# Fitting a minibinder to cyclic pyranopterin monophosphate synthase

The binder covers a helix and its neighboring loop on cyclic pyranopterin monophosphate synthase from Thermodesulfobacterium. The helix offers a largely nonpolar face bordered by charged side chains, while the loop is more polar.

Target: MAINKVSMSQFSHLTEKGELHMVDISKKVDTERVAIAKAEVIFPEEVYPKIISQDVPKGDFLTCAKVAGIFAAKRTSELIPLCHPLPISKIDIKFNFIPEKFALEITGEVKTTAKTGVEMEALTAVSVAALTIYDMCKSLHKGIKITNLRLVYKTGGKSGEVILENM

Starting binder, 68 residues: QKSMLEVFKEFAKLMPPKYREQIEKLLKEPEEAGDEDDPASFAGVFEYFNKVNVKFDDEFWDKFIKLV

All structures and binding changes here are computational predictions, not measurements. Each candidate alters the reference, the best binder so far, and is compared with it.

## 1. W to L at position 61

The binder's W61, in helix 4, lies across the target's T63, K66, V67 and I70. Substituting leucine is predicted to be damaging, and the binder has no reliable placement. Leucine is also nonpolar, but probably too small to cover the same patch.

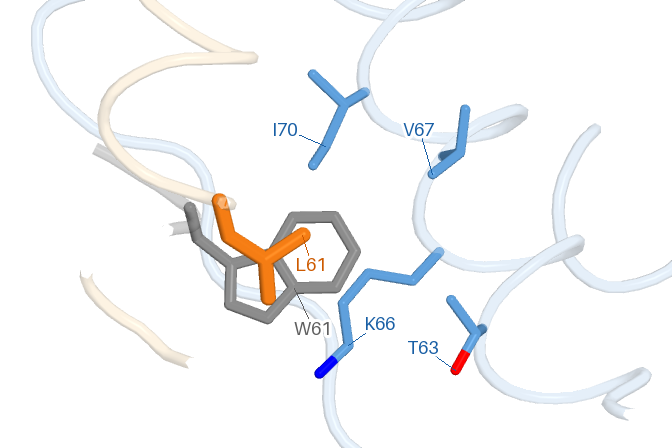
W to L at position 61 beside target T63, K66, V67 and I70, with the old side chain gray, the new one orange and target residues blue. In every panel, a dashed line is a polar contact in that particular model; the description keeps to bonds found in a majority of the models.

## 2. E to Q at position 36, F to R at 46, E to H at 47

Loop residue E36 has no lasting target contact. In helix 3, F46 rests on the target's T63, C64 and V67, and E47 on its G59. Together the changes are predicted to be severely damaging, leaving the binding geometry uncertain. Burying arginine's charge is a plausible cost, though no change is isolated.

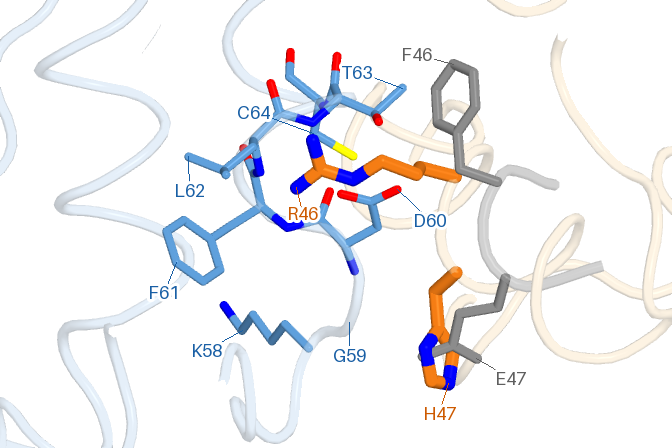
F to R at 46 and E to H at 47, overlaid on the reference pose near target residues K58 to C64.

## 3. F to D at position 8

F8, in binder helix 1, meets the target's V67. Aspartate here is predicted to be highly damaging, and no dependable complex emerges. A short, charged side chain likely makes a poor partner for valine.

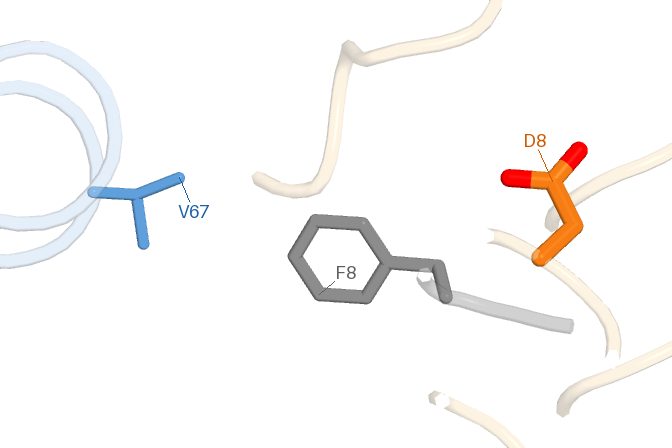
F to D at position 8, overlaid on the reference pose beside target V67.

## 4. F to Y at position 8, E to M at 47, F to I at 56

F8 touches the target's V67, E47 its G59, and loop residue F56 its T63. The combination is predicted to be damaging. Its contacts are unresolved, and although altering either ring could disturb packing, blame cannot be assigned.

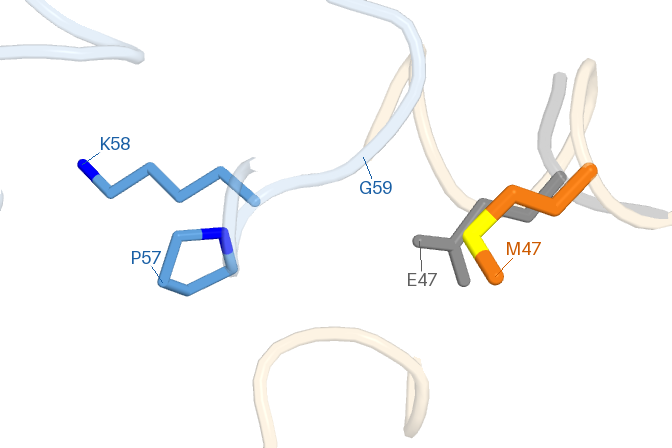
E to M at position 47 near target P57, K58 and G59.

## 5. K to P at position 13

K13 sits in binder helix 1 without a steady target partner. Proline is nevertheless predicted to be damaging, and the docking becomes uncertain. Lacking a backbone NH, it may distort the helix that presents M4, V7 and F8 to the target.

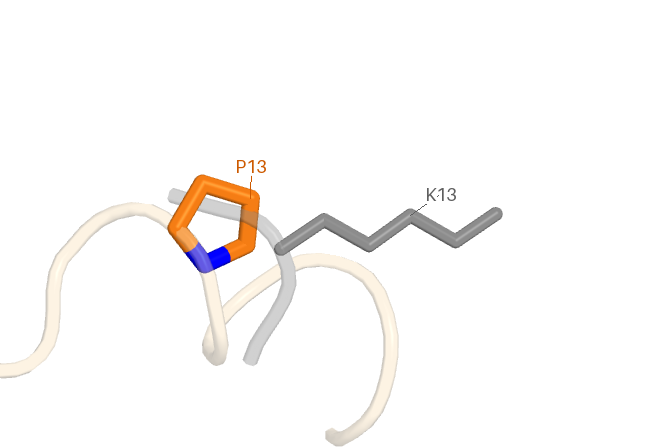
K to P at position 13, with no target residue close enough to draw.

## 6. M to L at position 4, F to Q at 46, F to Q at 56

M4, in helix 1, lies against the target's V67 and F71, while F46 and F56 share its T63. The prediction for this trio is damaging, with no trustworthy arrangement of the chains. Trading aromatic rings for amides probably sacrifices nonpolar contact, but the individual effects are unknown.

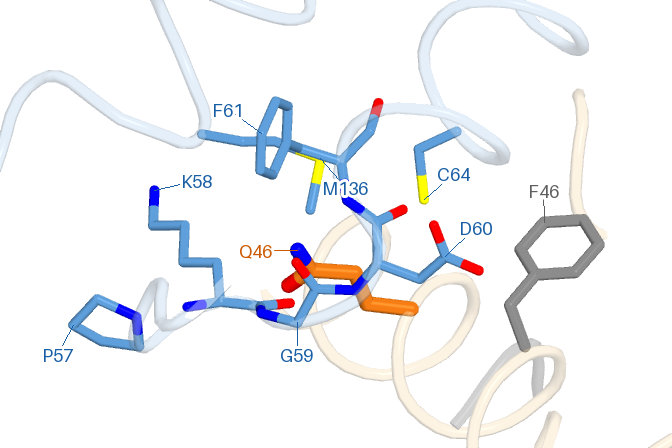
F to Q at position 46, overlaid on the reference pose near target P57 to F61, C64 and M136.

## 7. V to L at position 54

V54, in a binder loop, makes no consistent target contact. Leucine is predicted to be strongly advantageous, and this candidate becomes the reference.

L54 only grazes the target's D60, too little to explain the gain. Elsewhere, binder E47 gains contact with target K58, and N50 with G59. Binder M4 and F46 leave target V67, and F64 leaves F71. Leucine may act indirectly, settling helix 3 against the target loop.

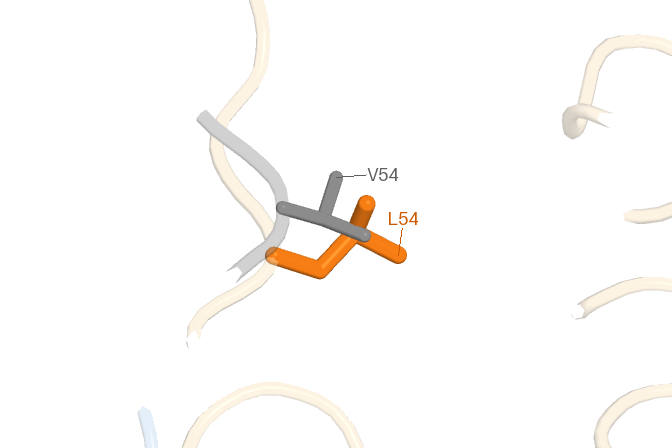
V to L at position 54, with the old binder overlaid on the new pose and no target residue close enough to draw.

## 8. F to Y at position 46

F46 now nestles against the target's T63 and C64 and forms a backbone-to-backbone hydrogen bond with its D60. Adding a hydroxyl is predicted to be very damaging. Y46 keeps these contacts, so they do not explain the loss. The site may lack room or a partner for the polar group.

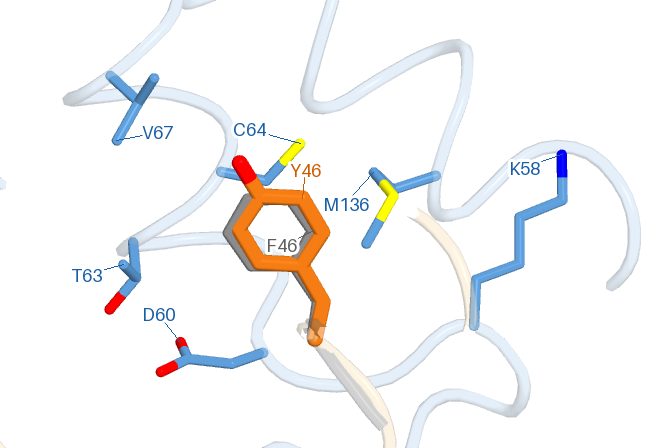
F to Y at position 46 among target K58, D60, T63, C64, V67 and M136.

## 9. F to L at position 46, L to F at 54, D to L at 62

F46 engages the target's D60, T63 and C64, L54 brushes its D60, and D62 in helix 4 has no regular partner. This set is predicted to be severely damaging, and yields no credible pose. Leucine may underfill the F46 site, though either accompanying change could contribute.

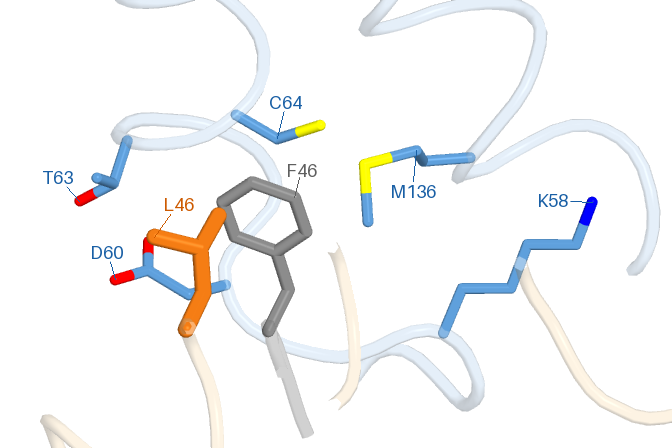
F to L at position 46 among target K58, D60, T63, C64 and M136.

## 10. V to Q at position 68

The binder's last residue, V68, leans on the target's F71 and K74. Glutamine is predicted to be damaging. It retains K74 but loses F71, presumably because an amide suits that ring less well. New contacts from binder Q1 to target E78 and from F11 to V67 do not compensate.

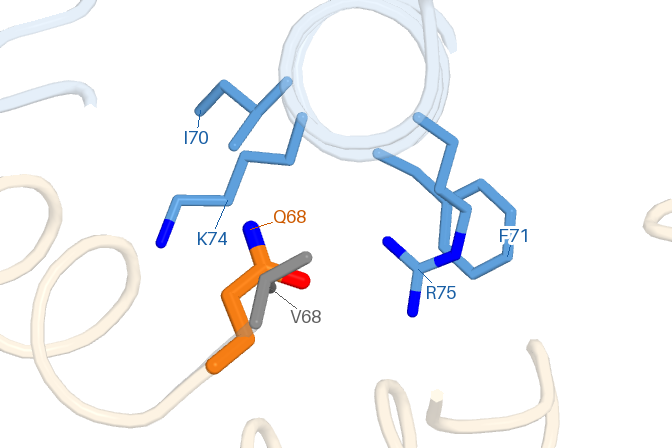
V to Q at position 68 beside target I70, F71, K74 and R75.

## 11. I to V at position 65

I65, in helix 4, contacts the target's I70 and I91, and its backbone hydrogen-bonds to K74. Shortening it is predicted to be advantageous, so valine is carried forward. V65 preserves these interactions, and binder V68 gains contact with target I70. The smaller side chain may let the binder's tail sit closer.

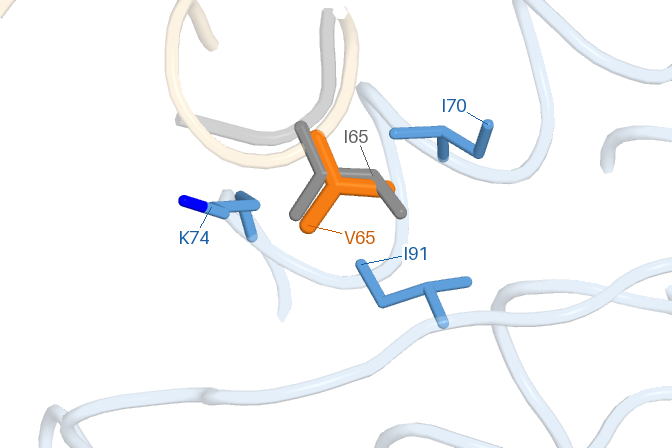
I to V at position 65 beside target I70, K74 and I91.

## 12. K to M at position 2, A to V at 43, E to Q at 47

K2, near the binder's N-terminus, hydrogen-bonds through its backbone to the target's R75. In helix 3, A43 skims the target's K58 and E47 rests against it. The changes are jointly predicted to be advantageous, and all enter the reference.

M2 keeps the backbone bond. V43 and Q47 both lie against K58, and Q47 adds a hydrogen bond to the target's P57 backbone, where its amide can donate as glutamate normally cannot. Binder F11 gains target T63 and F46 packs against D60, while Q1 loses its bond to E78 and V68 leaves I70 and F71. A closer fit to the loop may explain the gain, but no single change can claim it.

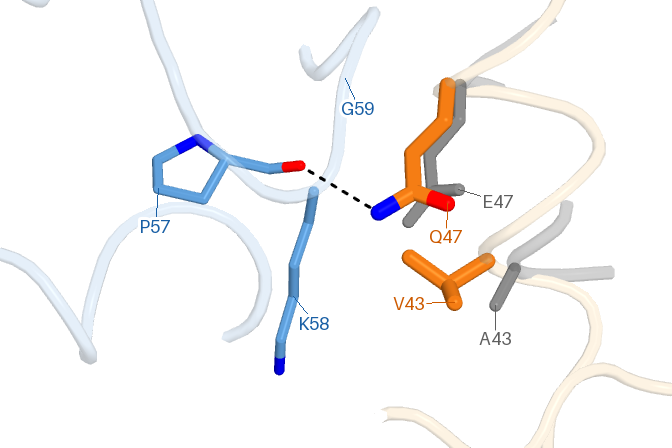
E to Q at 47 and A to V at 43 beside target P57, K58 and G59.

## 13. N to K at position 53

Binder loop residue N53 has no persistent target contact. Lysine is predicted to be tolerated, with essentially no effect, and the reference stands. K53 also finds no partner, probably remaining in solvent.

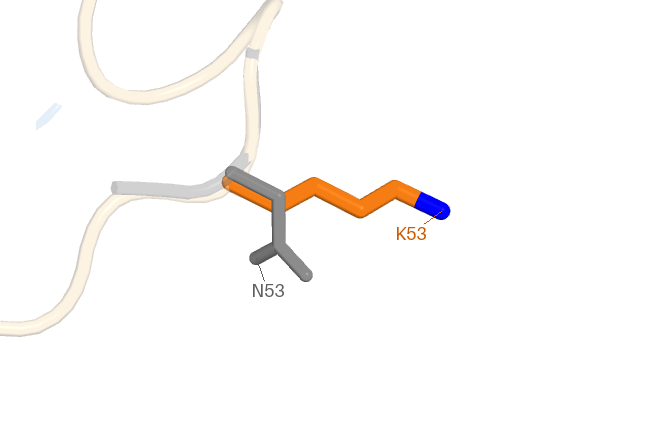
N to K at position 53, with no target residue close enough to draw.

## 14. W to R at position 61

W61 still spans the target's T63, K66, V67 and I70. Arginine is predicted to be highly damaging. It abandons that patch for a salt bridge with target D92. Binder V68 regains target F71, but F11 loses T63 and V67, and D58 loses its salt bridge to K94. As with leucine, the missing broad ring is the likely cost.

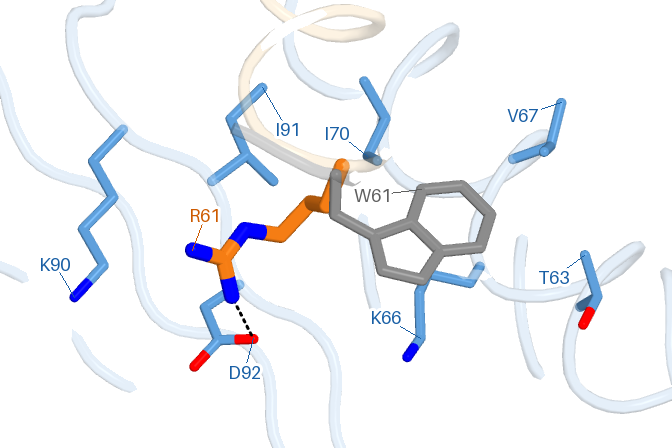
W to R at position 61 near target T63, K66, V67, I70 and K90 to D92.

## 15. N to K at position 50

N50, in helix 3, fits against the target's G59 and D60 and hydrogen-bonds to the D60 backbone. For lysine, the prediction is severely damaging.

K50 forms a salt bridge with D60, but the binder shifts. Its M4 and F46 reach target V67 and its P39 reaches C64, while F11 loses T63 and V67, and V43 loses K58. A long, flexible side chain apparently cannot replace the compact amide's hold on the backbone.

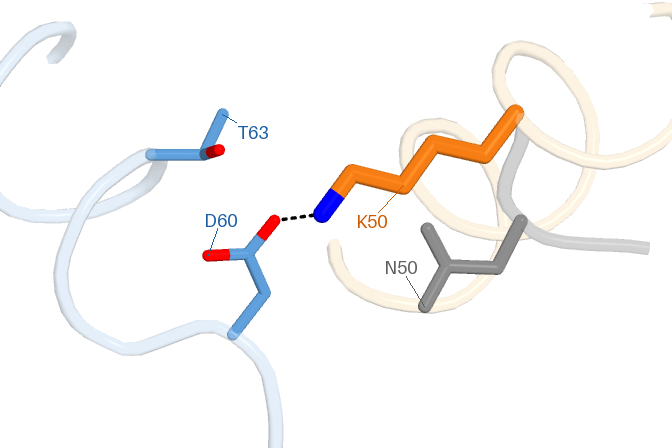
N to K at position 50 near target D60 and T63, with the old binder overlaid on the new pose.

## 16. N to L at position 50

The reference's N50 still holds the target's G59 and D60. Leucine is predicted to be very damaging, leaving no well-defined complex. It roughly matches asparagine's size but cannot make a side-chain hydrogen bond, which again suggests that the amide matters.

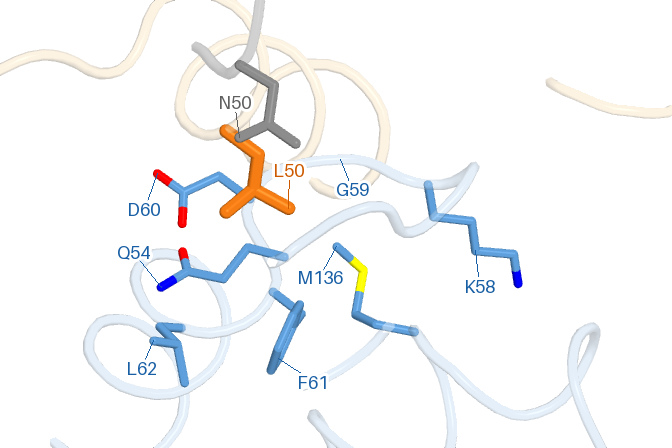
N to L at position 50, overlaid on the reference pose near target Q54, K58 to L62 and M136.

## What this target wants

Candidate 12 is the best design, with a confidently modelled interface and far better predicted binding than the start. It carries M2, V43, Q47, L54 and V65.

Final binder: QMSMLEVFKEFAKLMPPKYREQIEKLLKEPEEAGDEDDPASFVGVFQYFNKVNLKFDDEFWDKFVKLV

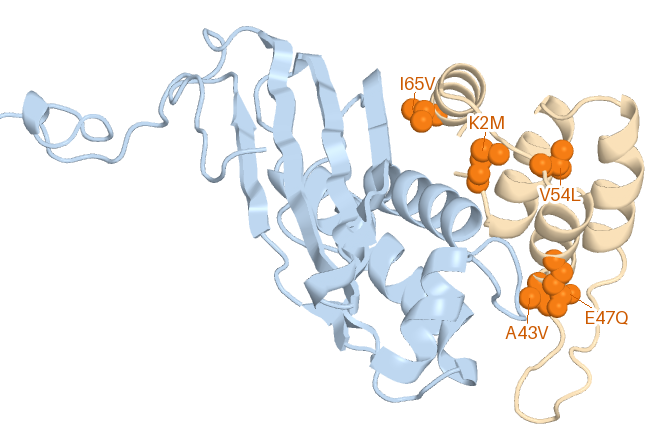
The final complex, with the target pale blue, the binder pale orange and side chains that differ from the start as orange spheres.

Along the target helix, the predictions favor broad nonpolar coverage: binder W61 over T63, K66, V67 and I70, F8 against V67, and F46 against T63 and C64, reaching M136. Valine is preferred to isoleucine at binder position 65 and to glutamine at 68.

At the target loop, they favor binder N50 bonded to the D60 backbone, with leucine at position 54 apparently helping indirectly. Binder V43 and Q47 fit beside target K58, though they are supported only as a group with M2.

The predictions argue against shrinking or charging W61, placing aspartate at 8, adding even a hydroxyl to F46, or putting proline at 13 in helix 1. They also disfavor giving up aromatic packing or the N50 hydrogen bond for a new salt bridge.